Student: The target is nuclear transport factor 2 from Dictyostelium: MQSVDPQVVGVGKQFVEHYYGIFDSNRAGLTQIYQQQTTLTWEGKFLSGADAIVKHIVELPFQQTNRKINSIDCQQTYQPGIMITVTGTLIIDGEAKNQLKFVQVFNLASNNGSFLLINDFFRLVLD

The starting minibinder is: DSERASRRYQRRLKRLYRELREAGDELLATGDADRWRRRVRRIQREYRRAARRYRREAGEGNKSANSFIAFVDFLIGEAADQGDALAQ

The predicted pose of the binder on its target:
Amino acid sequence: MQSVDPQVVGVGKQFVEHYYGIFDSNRAGLTQIYQQQTTLTWEGKFLSGADAIVKHIVELPFQQTNRKINSIDCQQTYQPGIMITVTGTLIIDGEAKNQLKFVQVFNLASNNGSFLLINDFFRLVLD
Amino acid sequence: DSERASRRYQRRLKRLYRELREAGDELLATGDADRWRRRVRRIQREYRRAARRYRREAGEGNKSANSFIAFVDFLIGEAADQGDALAQ
């Protein structure tokens, strides 16, 4: 039985912690993560480029979010990169009863010894 | 109480949002813009009714309820806008 390289998992988890740390504290700061070539599909809405993506996120109608992470799965991709799937619960404005399940997928590309976010998918899980 | 009101609102919301996604799927499959508009109008009307009830039951000044209602209103609006663009 094989397992995912621990270094790949470590990088992926660090990215997730970093991303949500910024999102949940000051989401305008995500300009540091989203690139000109990045695409986001947010609940079916396709957005391309850091400016459009960050504008969408900043304009979401809540002041603060927190989340409970349920799972983080990471795999190395070909030409090298990391695909990361996150499941969890989004808590809106600090109220536990205002929570919704979500899934988010990040695709990181290796670039000059670091990783860049190139694809992002966010979906609420309605059941 | 407020917890019970929130749970009722969320059950109603989840059903209505699922119906809105299904209406969008039907629009894509059939191209029937008139049926899309009828379905989305009904769904939005039911959502507004549910939101008014929740706001009333939670208290008009309840910031937590108002915040959640605002986020849900945004979700419903975005999904409706996506379907309206497809319907032309």

Tutor: All structures and binding effects here are predicted by computation, not measured.

Student: What happens in the first trial, with binder substitutions R21K/F68Y/L75T?

Tutor: They are predicted to impair binding severely. Binder F68 originally rests against target I92, N98 and L100, L75 against target W42 and L124, and R21 pairs with target E43. Added hydroxyls may suit those largely nonpolar patches poorly, but the variant has no reliable pose to check.

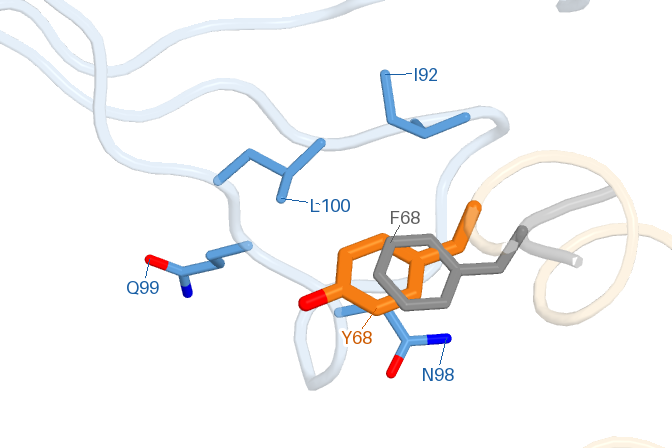
F68Y near target I92, N98 and L100, with the old side chain gray, the new one orange and target residues blue. These views use one predicted model apiece and draw its polar contacts as dashes; only those that persist from model to model count as bonds in the text.

Student: And S6Y/R21K/F74Y, again on the starting template?

Tutor: The modelled interface deteriorates. Binder Y6 gains hydrogen bonds to the target backbone, and Y74 one to target H56. However, K21 lacks the salt bridge to target E43 while remaining near the target's positive R123, and binder Q10 loses a hydrogen bond. These losses may outweigh the gains.

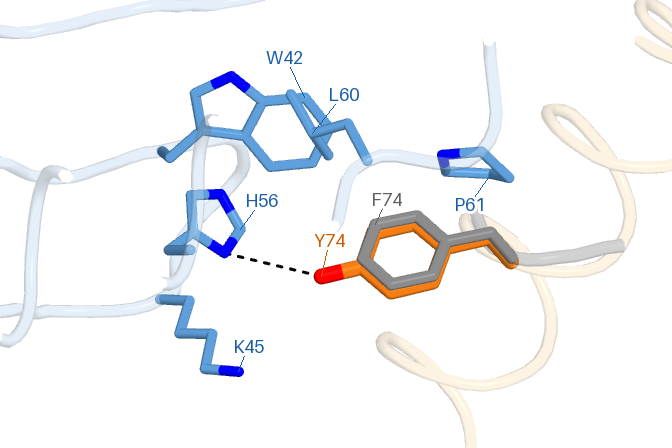
F74Y beside target W42, H56, L60 and P61.

Student: How does R21H/F71M/F74V fare?

Tutor: It is expected to hurt badly. The binder's two phenylalanines cover a hydrophobic surface including target W42, L60, P61, F62 and I92. Smaller side chains probably cover it poorly, though their placement is uncertain.

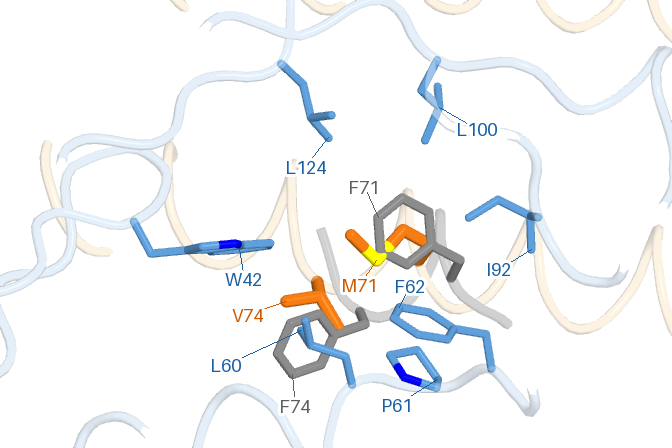
F71M/F74V among target W42, P61, F62 and I92.

Student: What about Y17R/R21Y/S67D?

Tutor: This is predicted to destabilize the complex greatly, leaving no dependable pose. In the template, Y17 and R21 engage target E43, and S67 hydrogen-bonds to target D93. An aspartate at 67 could repel that carboxylate.

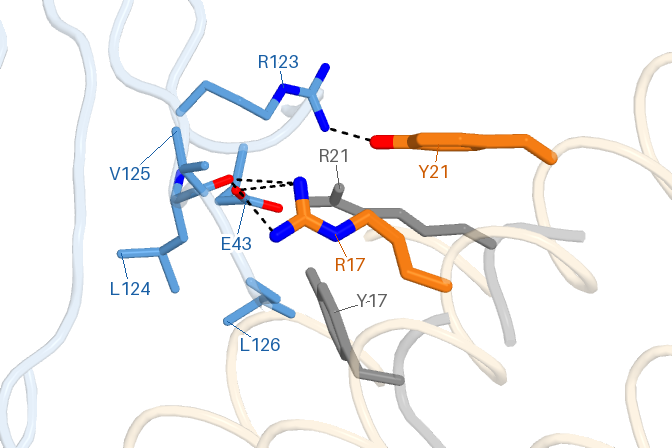
Y17R/R21Y near target E43, R123 and L126.

Student: What does R18K/F71Y/L75M do?

Tutor: It is predicted to be roughly neutral, so the template stays. Binder Y71 keeps much of the ring's packing and adds hydrogen bonds to target W42 and E43, both of which M75 touches. The binder shifts, however, and its S2, Q10 and Y17 lose hydrogen bonds, perhaps cancelling the gain.

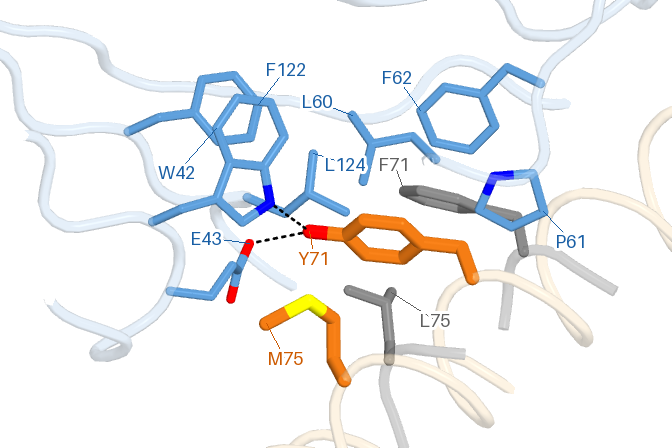
F71Y/L75M beside target W42, E43 and L124.

Student: And F68I/F74Y/Q82M?

Tutor: This is predicted to improve binding and becomes the template. Binder I68 retains contact with target N98 and L100, and Y74 adds a hydrogen bond to target H56. M82 still lies against target G44 and K45, without glutamine's hydrogen bond to the target backbone. No single substitution can be credited.

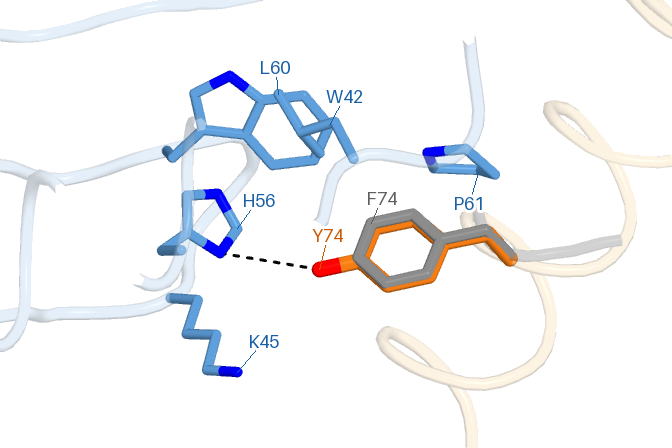
F74Y with target W42, H56, L60 and P61.

Student: How does that template respond to Y17R/R21M/Y74I?

Tutor: The modelled interface deteriorates sharply. The substitutions remove tyrosines that hydrogen-bond to target E43 and H56 and cover nearby nonpolar residues. Losing both rings may explain why the binder cannot be placed reliably.

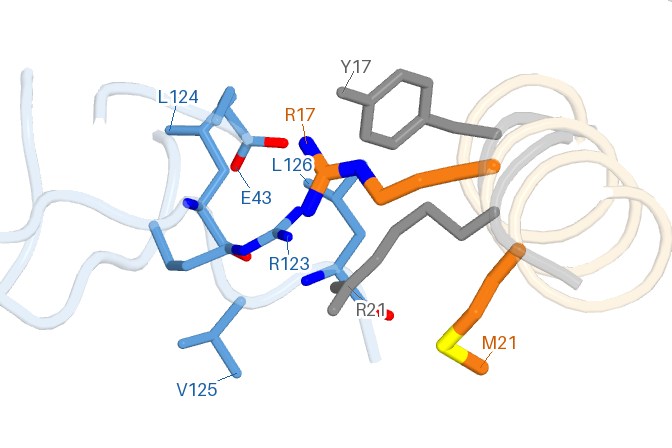
Y17R/R21M, laid onto the earlier design's pose, near target E43, R123 and L126.

Student: What comes of S67H/I68L/M82A?

Tutor: It is predicted to be strongly deleterious. The new contacts are uncertain, but histidine may be too bulky where serine bonds to target D93, and alanine too short to reach target G44 and K45.

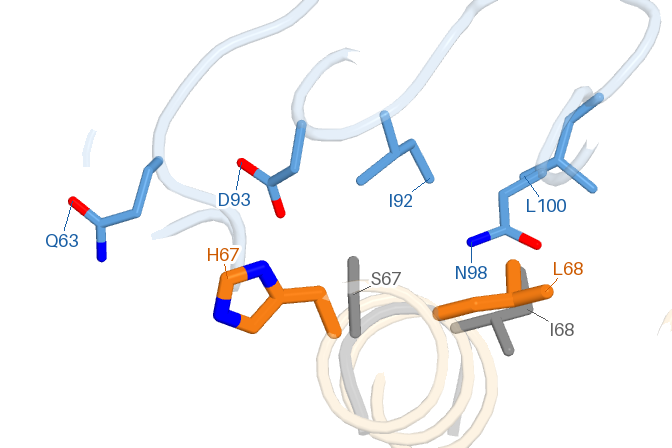
S67H/I68L near target D93, N98 and L100.

Student: And the trial with E3D/S64L/E78D?

Tutor: That is expected to hurt greatly, and no clear binding mode emerges. Binder S64 sits against target E95 and N98, where leucine might crowd. Shortening binder E78 could also strain its salt bridge with target K45.

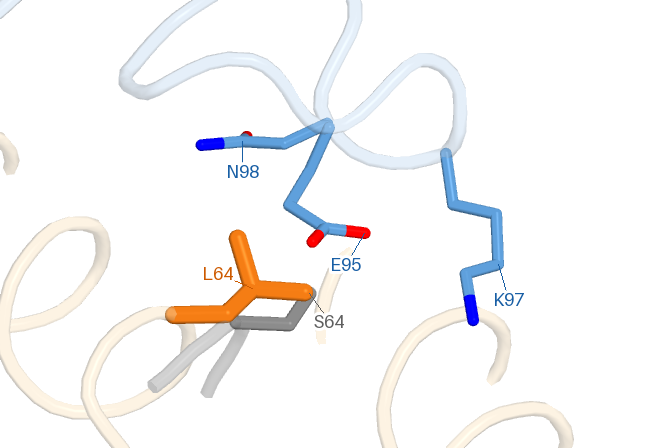
S64L beside target E95, K97 and N98.

Student: What is the effect of Y17W/R18Y/Y74L?

Tutor: It is predicted to impair binding. Binder W17 preserves the hydrogen bond to target E43, while Y18 finds no consistent partner. L74 touches only target P61, giving up W42, H56 and L60, which plausibly contributes to the decline.

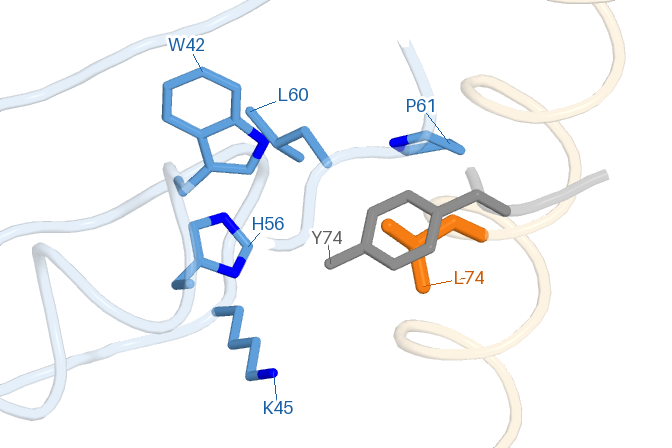
Y74L with target W42, H56, L60 and P61.

Student: How about Y17L/I68L/E78S?

Tutor: The combination is predicted to destabilize the complex. Binder L17 still meets target L126 but cannot hydrogen-bond to target E43, L68 only grazes target N98, and S78 forfeits the salt bridge to target K45. A new bridge from binder K14 to target D127 apparently does not compensate.

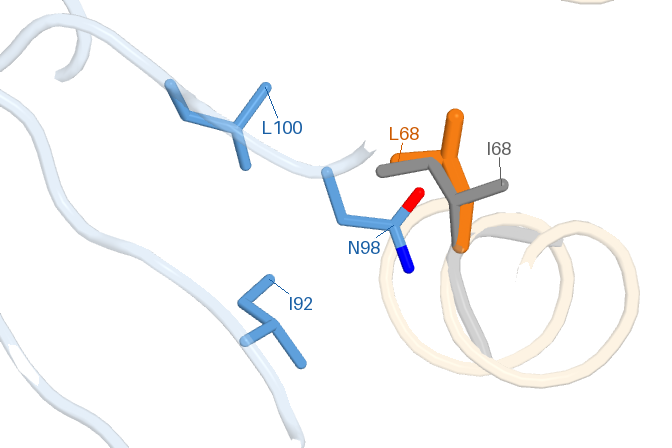
I68L near target I92, N98 and L100.

Student: What happens with S64N/F71W/E78R?

Tutor: These are predicted to impair binding severely. Tryptophan may overfill the hydrophobic site that holds binder F71, and arginine puts a positive charge where glutamate pairs with target K45. Without a trustworthy pose, both explanations are tentative.

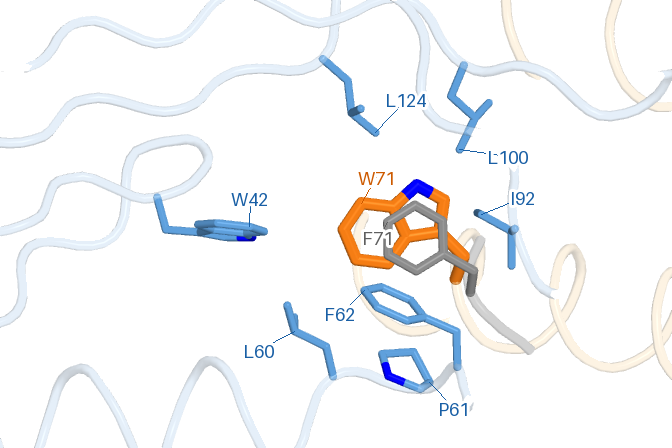
F71W among target W42, F62, I92 and L124.

Student: And K63M/F71V/Y74M?

Tutor: They are expected to hurt badly, leaving the binder's position unresolved. Binder K63 hardly reaches target E95, so the likelier cause is removing both rings from the surface around target W42 and P61.

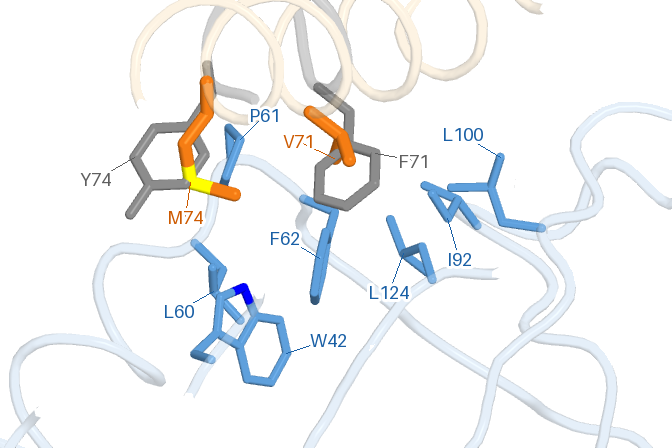
F71V/Y74M near target W42, L60, P61 and F62.

Student: Where does F71Y/E78Y/M82I lead?

Tutor: The modelled interface deteriorates markedly. Binder Y71 again bonds to target W42 and E43 in a shifted pose. Y78 touches target K45 without a salt bridge, and I82 has no lasting contact. Since F71Y also appears in a neutral trial, the losses at 78 and 82 may matter more.

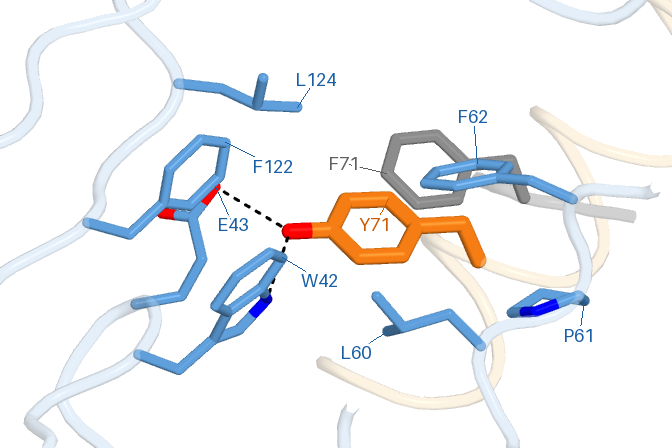
F71Y beside target W42, E43 and F62.

Student: What about K14P/S64V/M82Y?

Tutor: This is predicted to be highly deleterious, with no credible pose. Proline may disrupt the binder's first helix, while branched valine may fit poorly where serine meets target E95 and N98.

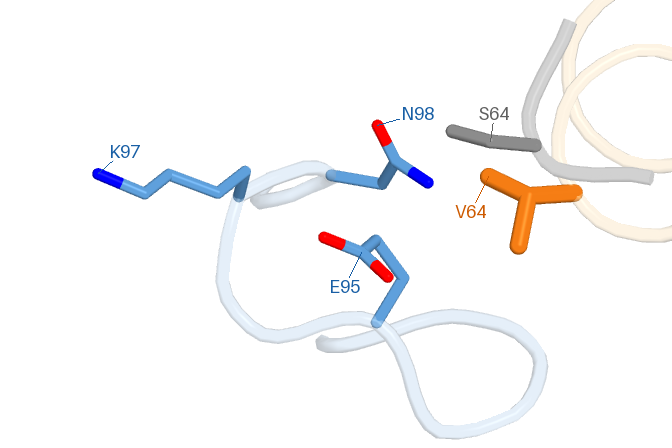
S64V near target E95, K97 and N98.

Student: How does K14L/A70E/Y74F fare?

Tutor: It is predicted to stabilize the complex and becomes the template. Where lysine makes only glancing contact, binder L14 nestles against target L100 and L126, plausibly burying more nonpolar surface. E70 now rests on target P61, which alanine scarcely reaches. F74 keeps the ring's packing without the hydrogen bond to target H56, suggesting that bond is dispensable. The individual contributions are not separated.

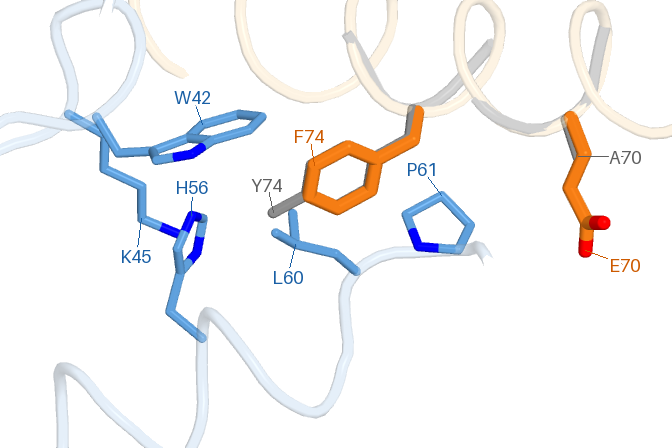
A70E/Y74F with target W42, H56, L60 and P61.

Student: And S2N/E3A/F74M on that template?

Tutor: That is expected to hurt. Binder positions 2 and 3 have little contact before or after, and M74 meets target W42, L60 and P61 just as phenylalanine does. The contacts do not explain the result, though a flat ring may fit better.

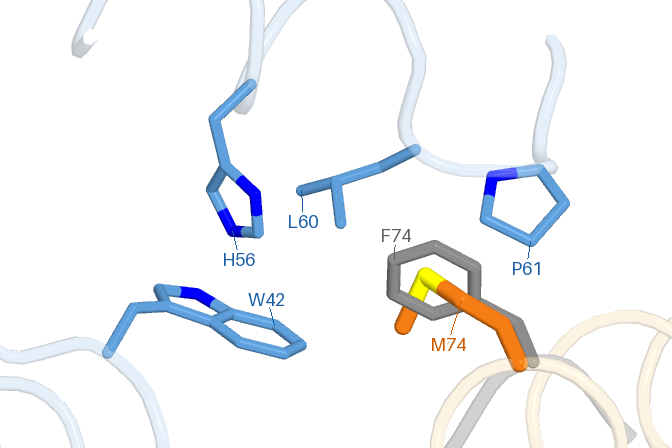
F74M beside target W42, L60 and P61.

Student: Which design is best overall?

Tutor: The one carrying K14L/F68I/A70E/Q82M, with position 74 back to phenylalanine. It is predicted to bind far better than the start: DSERASRRYQRRLLRLYRELREAGDELLATGDADRWRRRVRRIQREYRRAARRYRREAGEGNKSANSIIEFVDFLIGEAADMGDALAQ

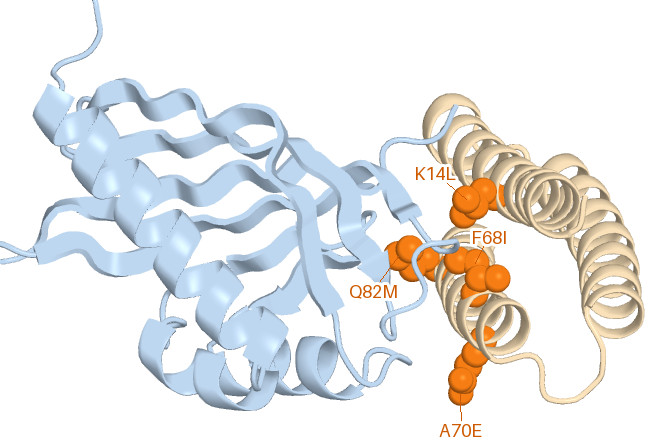
The final complex, with the target pale blue, the binder pale orange and side chains that differ from the start as orange spheres.

Student: What does this target want from a binder?

Tutor: The predictions favor a hydrophobic core on the binder's third helix: phenylalanine at 71 and phenylalanine or tyrosine at 74, over target W42, P61 and their neighbours, flanked by binder I68, L75 and M82. Around it, they favor small serines at 64 and 67 against the target's D93 to N98 loop, glutamate at 70 reaching target P61, and glutamate at 78 pairing with target K45. On the first helix, they favor leucine at 14 against target L100 and L126, with tyrosine at 17 and arginine at 21 engaging target E43.

They disfavor losing the ring at 71 or 74, enlarging the serines, replacing the glutamate at 78 and placing proline within a helix. Because every trial combines substitutions, each preference is an inference.